The binder covered a surface of its target, a protein adenylyltransferase, made up of one face of a helix, the strands beside it and the adjoining loops and short helical turn. Hydrophobic side chains lay exposed there alongside acidic ones. The binder was a nanobody of 121 residues, numbered here sequentially along the chain, as is the target.

Target sequence: MESKEEIICALKQQMPYLHQKYGVDKLALFGSFAKGNASRESDVDLVVEFNKTPGLRFMELAQHIEKTLGKKVDLLTPEGVRHIRVPKSRENIKKQMQYV

Starting nanobody: QVQLQESGGGLVQPGGSLRLSCAASGRTFGILAASWFRQAPGKEREFVATAIWRDGSTFYADSVQGRFTVSRDNAKNTVYLQMNSLKPEDTAVYYCAILARGPGYTSELYWGQGTQVTVSS

Co-folded model of the target and the binder:
Amino acid sequence: MESKEEIICALKQQMPYLHQKYGVDKLALFGSFAKGNASRESDVDLVVEFNKTPGLRFMELAQHIEKTLGKKVDLLTPEGVRHIRVPKSRENIKKQMQYV
Amino acid sequence: QVQLQESGGGLVQPGGSLRLSCAASGRTFGILAASWFRQAPGKEREFVATAIWRDGSTFYADSVQGRFTVSRDNAKNTVYLQMNSLKPEDTAVYYCAILARGPGYTSELYWGQGTQVTVSS
């Protein structure tokens, strides 16, 4: 999968499963794929909102999305985004976010 | 290969504190997250806490919220669990689990051997 549109489509198809299995409420793409300048080596950067504490399922979710997309995956939470020290980085993520 | 070394367990009185450590060594392409789990005799293993490496966010089980703090030291590839206001029901073997970047696009989950925590008068 190489494009933002392909990644979003794949994740949309997975959302009922991600909700049921991992408690995912919302999922948003940011970073190079969201900006349209990703390379083959780029990570897929995601912000994940959970409806309940995921426990081990956070780690399993990361592995599942990697397998689904065939790409490196990096997960943040909304709380993690809010705690980014550099305000410019924090605001850039918020502007880039595209919900699945 | 990543190896985990847990330490800090022991016997403590109710109300006391302990700090557990889990040091990751060996070849890694980066740690993504670390978690603590515990298992009391005759019970299922239960989640305690998680730290996400990239953004520093944390999650806690309801039973330990406000009493336990998970943290990490990026330079040492080490995760900690500070346990305060310990209760007899916190008695368990505590396990560290680390999700680390593997070769290619996959990540790998590693488990420690466990360290015993006993809270008793």

Every statement about binding rests on a prediction, since structures and outcomes alike were computed and not measured. Each variant carried one substitution in the nanobody and was compared with the incumbent, the best design up to that point.

## L99F

L99, in CDR3, rested against the target's helix at M59 and Q63. The L99F variant was predicted to perform far worse than the incumbent. It could not be placed reliably on the target, so its contacts were unknown, but a rigid ring may have been too bulky for the space leucine filled.

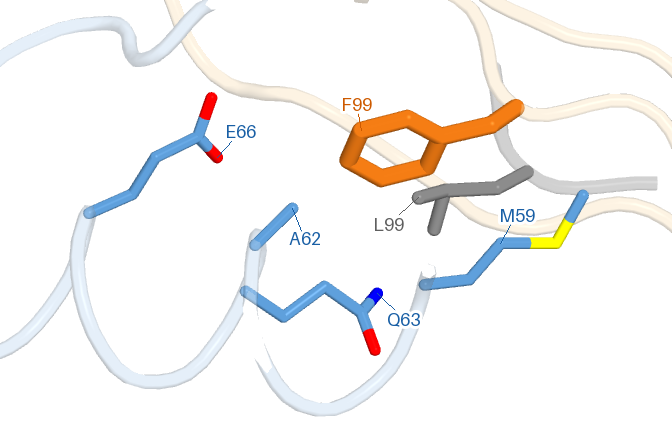
L99F near target residues M59, A62, Q63 and E66, with the old side chain gray, the new one orange and the target's residues blue. These views use one predicted model apiece and draw its polar contacts as dashes; some don't hold up in repeat predictions, and the text doesn't count them.

## T106K

T106, also in CDR3, only grazed the target's E66. Taken alone, T106K was expected to bind about as tightly as the incumbent, which was retained. The lysine likewise only brushed E66 and formed no salt bridge, suggesting that a positive charge was of little use at this peripheral position.

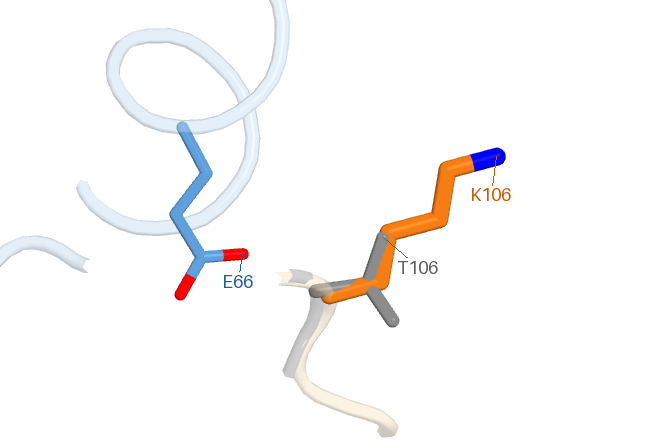
T106K near target residue E66.

## Y105F

Y105 of CDR3 lay across the target's E66, G70, K71 and K72, where the helix gives way to a loop. Introducing Y105F had no appreciable effect on predicted binding, and tyrosine stayed. Phenylalanine touched the same residues more lightly, so the hydroxyl seemed to contribute little.

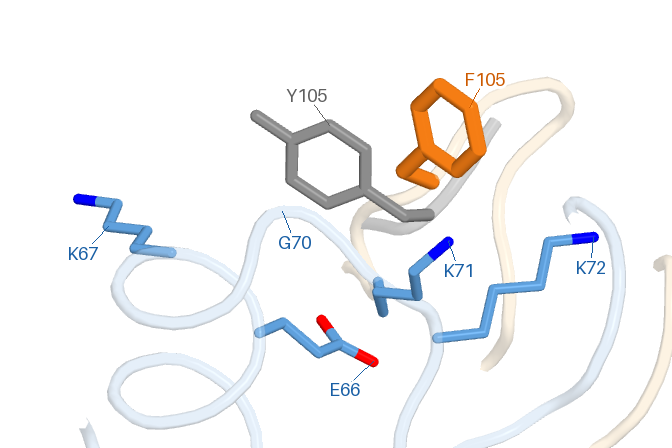
Y105F with target residues E66, K67, G70, K71 and K72.

## R54S

R54, in CDR2, formed salt bridges with the target's strand residues D45 and D74 and leaned against L76. The prediction for R54S was a loss in affinity. Serine kept only faint contact with L75 and L76. Short and uncharged, it could not pair with the aspartates, which probably explained the loss.

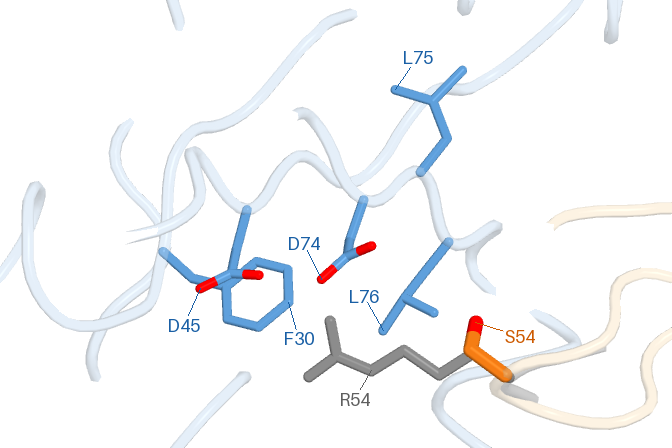
R54S with target residues F30, D45, D74, L75 and L76.

## R101E

R101 of CDR3 paired with the target's D43 and E66 and lay alongside K72. Swapping in R101E left a much weaker predicted binder. No dependable model of the complex emerged. Reversing the charge would have put a carboxylate near acidic target residues, plausibly turning attraction into repulsion.

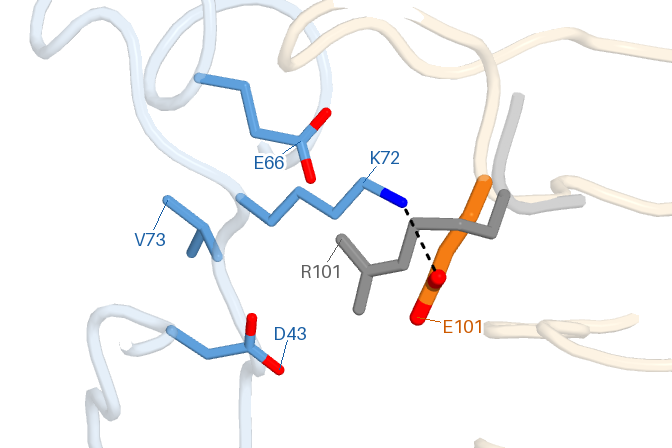
R101E with target residues D43, E66, K72 and V73.

## D55G

D55, in CDR2, sat against the target's L76 and G80. The D55G variant performed on par with the incumbent in the prediction and was not adopted. Glycine merely skimmed L76, G80 and H83, and the nanobody's R101 lost its salt bridge to E66. However, R54 gained contact with the target's F30, while S57 settled against T77 and hydrogen-bonded to the backbone of G80. These changes may have offset one another.

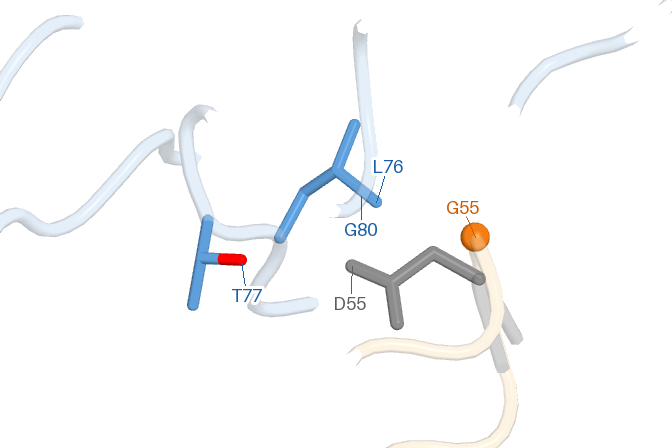
D55G with target residues L76, T77 and G80.

## L99Y

This substitution replaced the CDR3 leucine that met the target's M59 and Q63. On its own, L99Y was expected to bind far less tightly than the incumbent. As with phenylalanine, the binding mode was unresolved, strengthening the inference that an aromatic ring did not fit against this part of the helix.

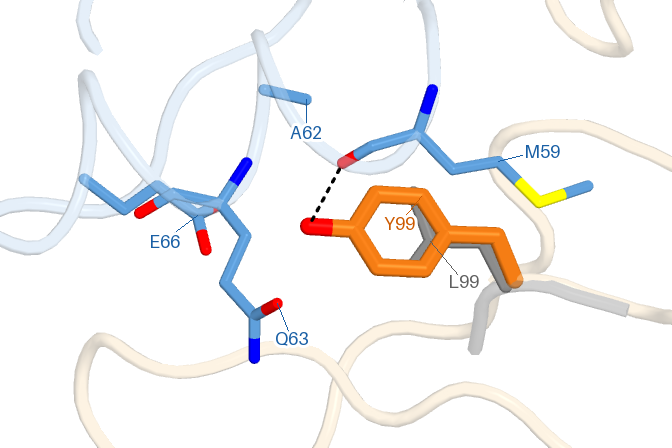
L99Y with target residues M59, A62, Q63 and E66.

## L109I

L109, near the end of CDR3, contacted the target's M59. When introduced into the nanobody, L109I improved predicted binding, and the variant became the incumbent. Isoleucine reached Q63 as well as M59, and the nanobody's F59 gained contact with the target's T53. Moving the side-chain branch nearer the backbone apparently improved the fit to the helix without changing size or hydrophobicity.

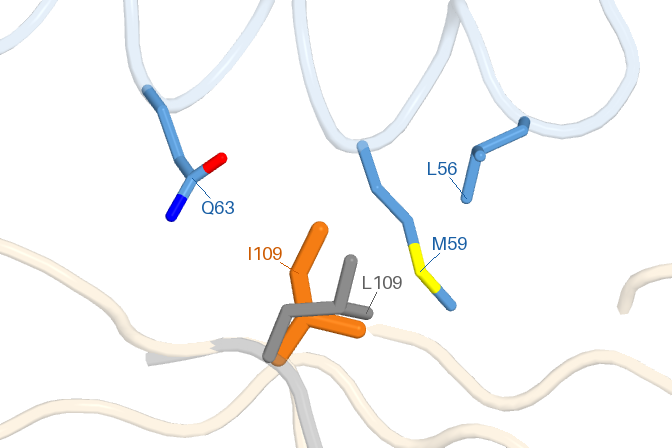
L109I with target residues L56, M59 and Q63.

## D55S

In the new incumbent, D55 still adjoined the target's L76 and G80. For D55S, the calculation indicated no real difference in affinity, and aspartate was kept. Serine held contact with G80 but not L76. Together with the glycine result, this suggested that the negative charge was dispensable in these designs.

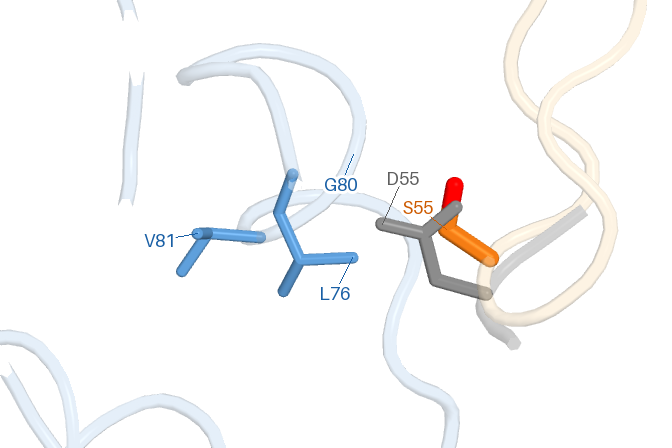
D55S with target residues L76, G80 and V81.

## R54Y

Besides bridging to the target's D45 and D74, the nanobody's R54 now lay against F30 and L76. Exchanging it in R54Y gave a weaker predicted binder. Tyrosine retained only the contact with L76. Since both a small and a large neutral residue had fallen short, arginine's value probably lay in delivering a positive charge to the aspartates.

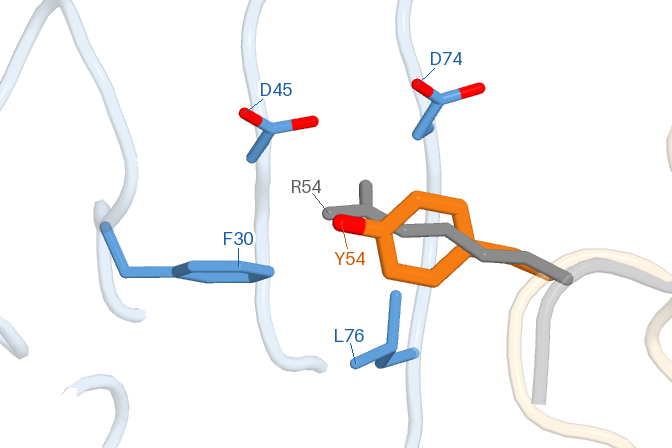
R54Y with target residues F30, D45, D74 and L76.

## Y105M

Y105 rested at this stage on the target's K71 and K72. Against the target, the Y105M variant was computed to perform worse than the incumbent. Methionine touched only K71, and the nanobody's F59 lost its contact with T53. Given that phenylalanine had been tolerated, a flat ring probably covered the lysines' aliphatic stems better than a flexible chain did.

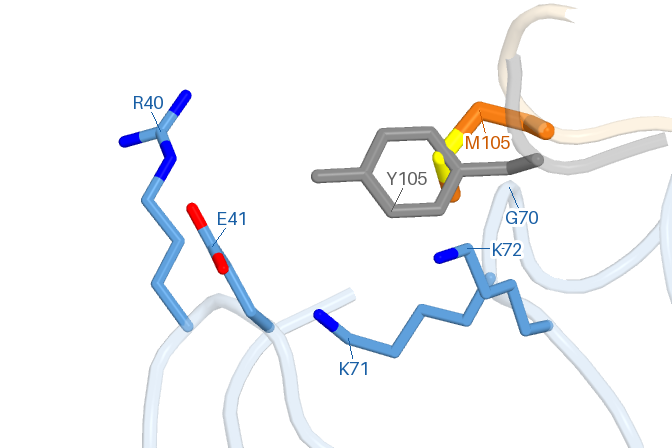
Y105M with target residues R40, E41, G70, K71 and K72.

## G30S

G30, in CDR1, had no consistent contact with the target. Taken alone, G30S was predicted to bind far more tightly than the incumbent, and it was carried forward. Serine also stayed clear of the target, but the nanobody's R101 gained a hydrogen bond to the backbone of V73 and lost its salt bridge with D43. These contacts did not readily explain so large a gain. Serine, being less flexible than glycine, may have steadied CDR1 and indirectly repositioned CDR3.

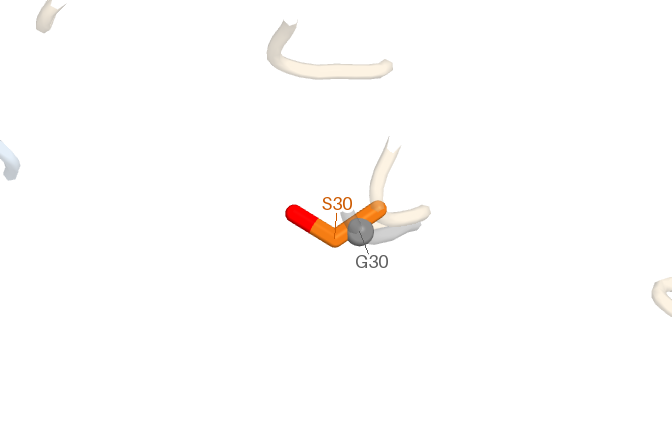
G30S, with no target residue close enough to be drawn.

## S57G

S57 of CDR2 made only glancing contact with the target's T77 and G80. Introducing S57G strengthened modelled binding, making this variant the incumbent. Glycine itself just brushed E79 and G80, but the nanobody's I52 gained contact with L76, and its D55 with I84. Removing the side chain may have let the loop settle closer to these hydrophobic target residues.

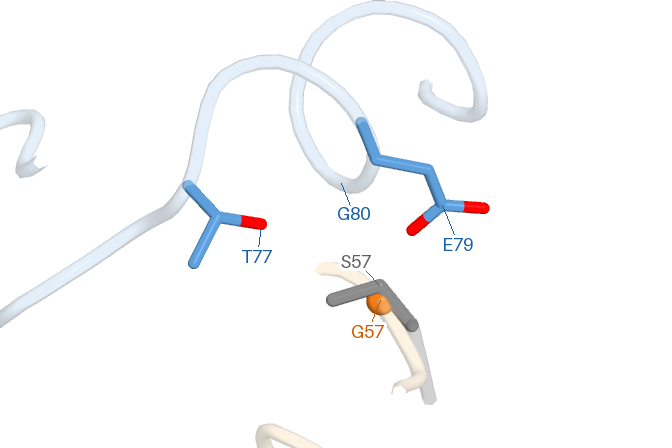
S57G with target residues T77, E79 and G80.

## Y105F with S30, G57 and I109

Y105F was tried again in the updated nanobody, where tyrosine spanned the target's E66, G70, K71 and K72. The predicted affinity was essentially unchanged, and the incumbent stood. Phenylalanine preserved all of those contacts, again pointing to the ring as the useful part of the residue.

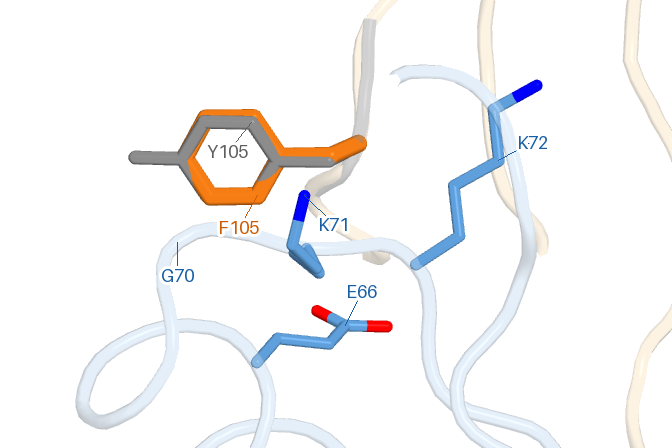
Y105F with target residues E66, G70, K71 and K72.

## S107R

S107, in CDR3, made backbone hydrogen bonds with the target's Q63 and E66 and a further hydrogen bond to E66. Swapping in S107R was predicted to leave the nanobody a far weaker binder. Its position on the target became uncertain. Although arginine might in principle pair with E66, it was probably too large for a site where the loop ran so close to the helix.

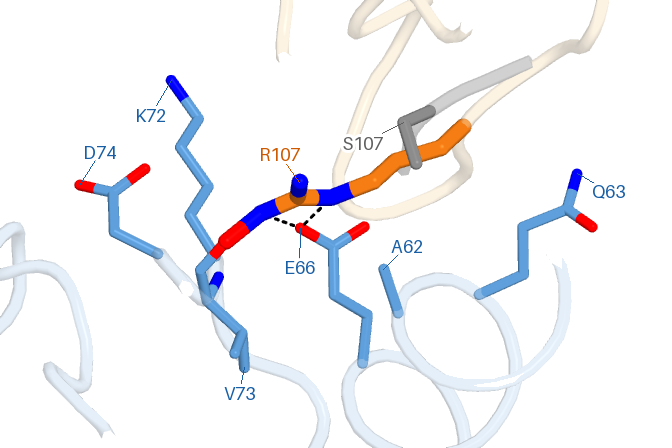
S107R with target residues A62, Q63, E66, K72, V73 and D74.

## D55I

The nanobody's D55 now touched the target's L76, G80 and I84 and hydrogen-bonded to the backbone of V81. In the prediction, the D55I variant performed far worse than the incumbent. Isoleucine kept the same neighbours but lost the hydrogen bond. Elsewhere in CDR2, I52 parted from the target's L76 and R54 from F30, while F59 shifted from T53 to F50 and T77. Because glycine and serine had been tolerated, albeit in earlier designs, the likelier cause was a bulky, branched side chain distorting the loop.

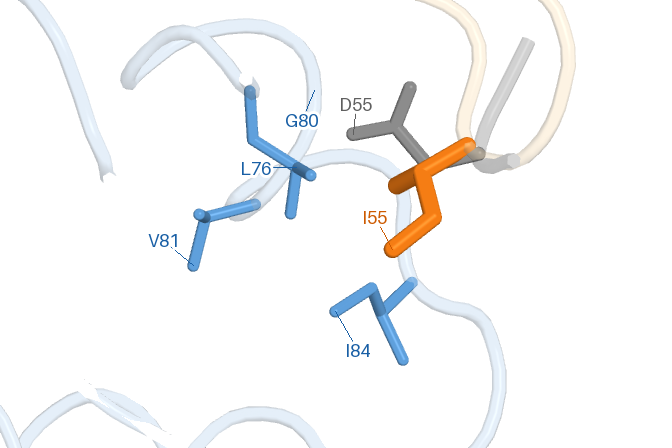
D55I with target residues L76, G80, V81 and I84.

## L99D

L99 of CDR3 remained against the target's M59 and Q63. By itself, L99D was expected to bind much less tightly than the incumbent. No credible arrangement of the complex was obtained. Burying a carboxylate beside methionine would be costly, and with the aromatic results this implied a site selective for both shape and hydrophobicity.

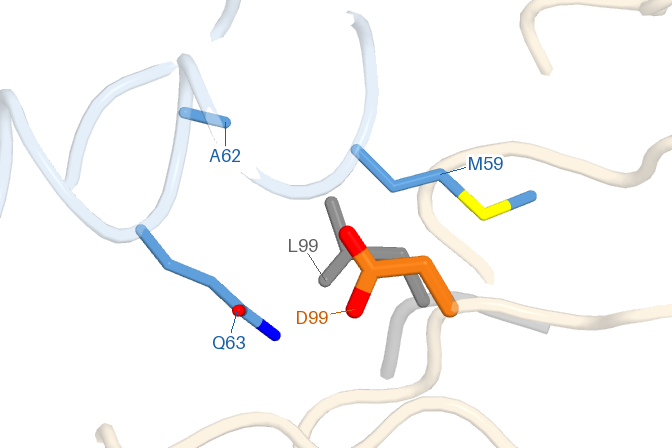
L99D with target residues M59, A62 and Q63.

## F59A

The nanobody's F59, in CDR2, nestled against the target's T53, P54 and F58 at the start of the helix. Introducing F59A severely impaired predicted binding. Alanine made no lasting contact with the target, presumably because a methyl group could not fill the space the ring had occupied.

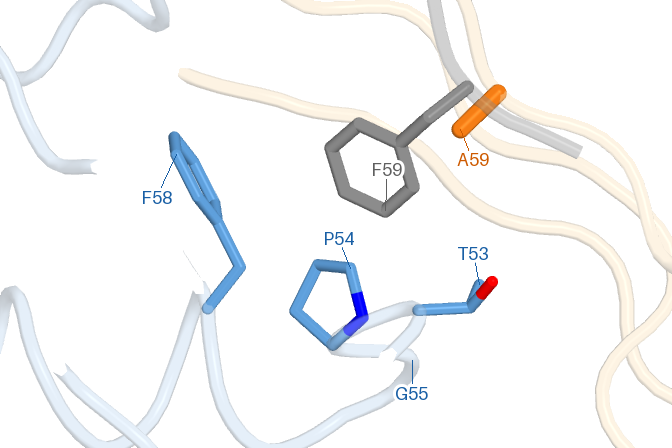
F59A with target residues T53, P54, G55 and F58.

## The resulting design

The best design overall was G30S/S57G/L109I. It was predicted to bind far better than the starting nanobody, and its interface was modelled with confidence.

Final nanobody: QVQLQESGGGLVQPGGSLRLSCAASGRTFSILAASWFRQAPGKEREFVATAIWRDGGTFYADSVQGRFTVSRDNAKNTVYLQMNSLKPEDTAVYYCAILARGPGYTSEIYWGQGTQVTVSS

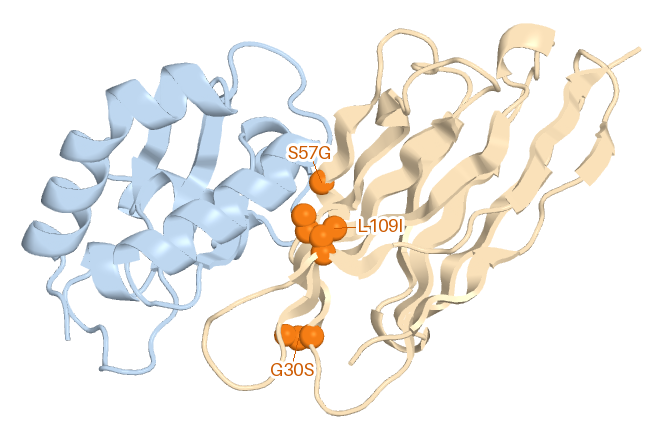
The whole final complex, with the target pale blue, the nanobody pale orange and the side chains that differ from the start as orange spheres.

## What the target favored

The predictions favored close hydrophobic packing along the target's helix. Its M59 and Q63 were best served by leucine at nanobody position 99 and isoleucine at 109, while T53, P54 and F58 called for a large side chain such as phenylalanine at 59. The nanobody's A33, F37, F47, I52 and W111 extended this patch, though they were never varied.

Around that core, the models preferred arginine at 54 for the target's D45 and D74, and arginine at 101 for E66 and the V73 backbone. They also favored an aromatic ring at 105 over K71 and K72, and a small hydrogen-bonding serine at 107. Serine at 30 and glycine at 57 improved predicted binding with little or no direct contact, probably through loop shape, whereas lysine at 106 made no difference.

The changes to avoid, according to the predictions, were aromatic or acidic residues at 99, neutral residues at 54, a negative charge at 101, loss of the ring at 59 or 105, and bulky side chains at 55 or 107.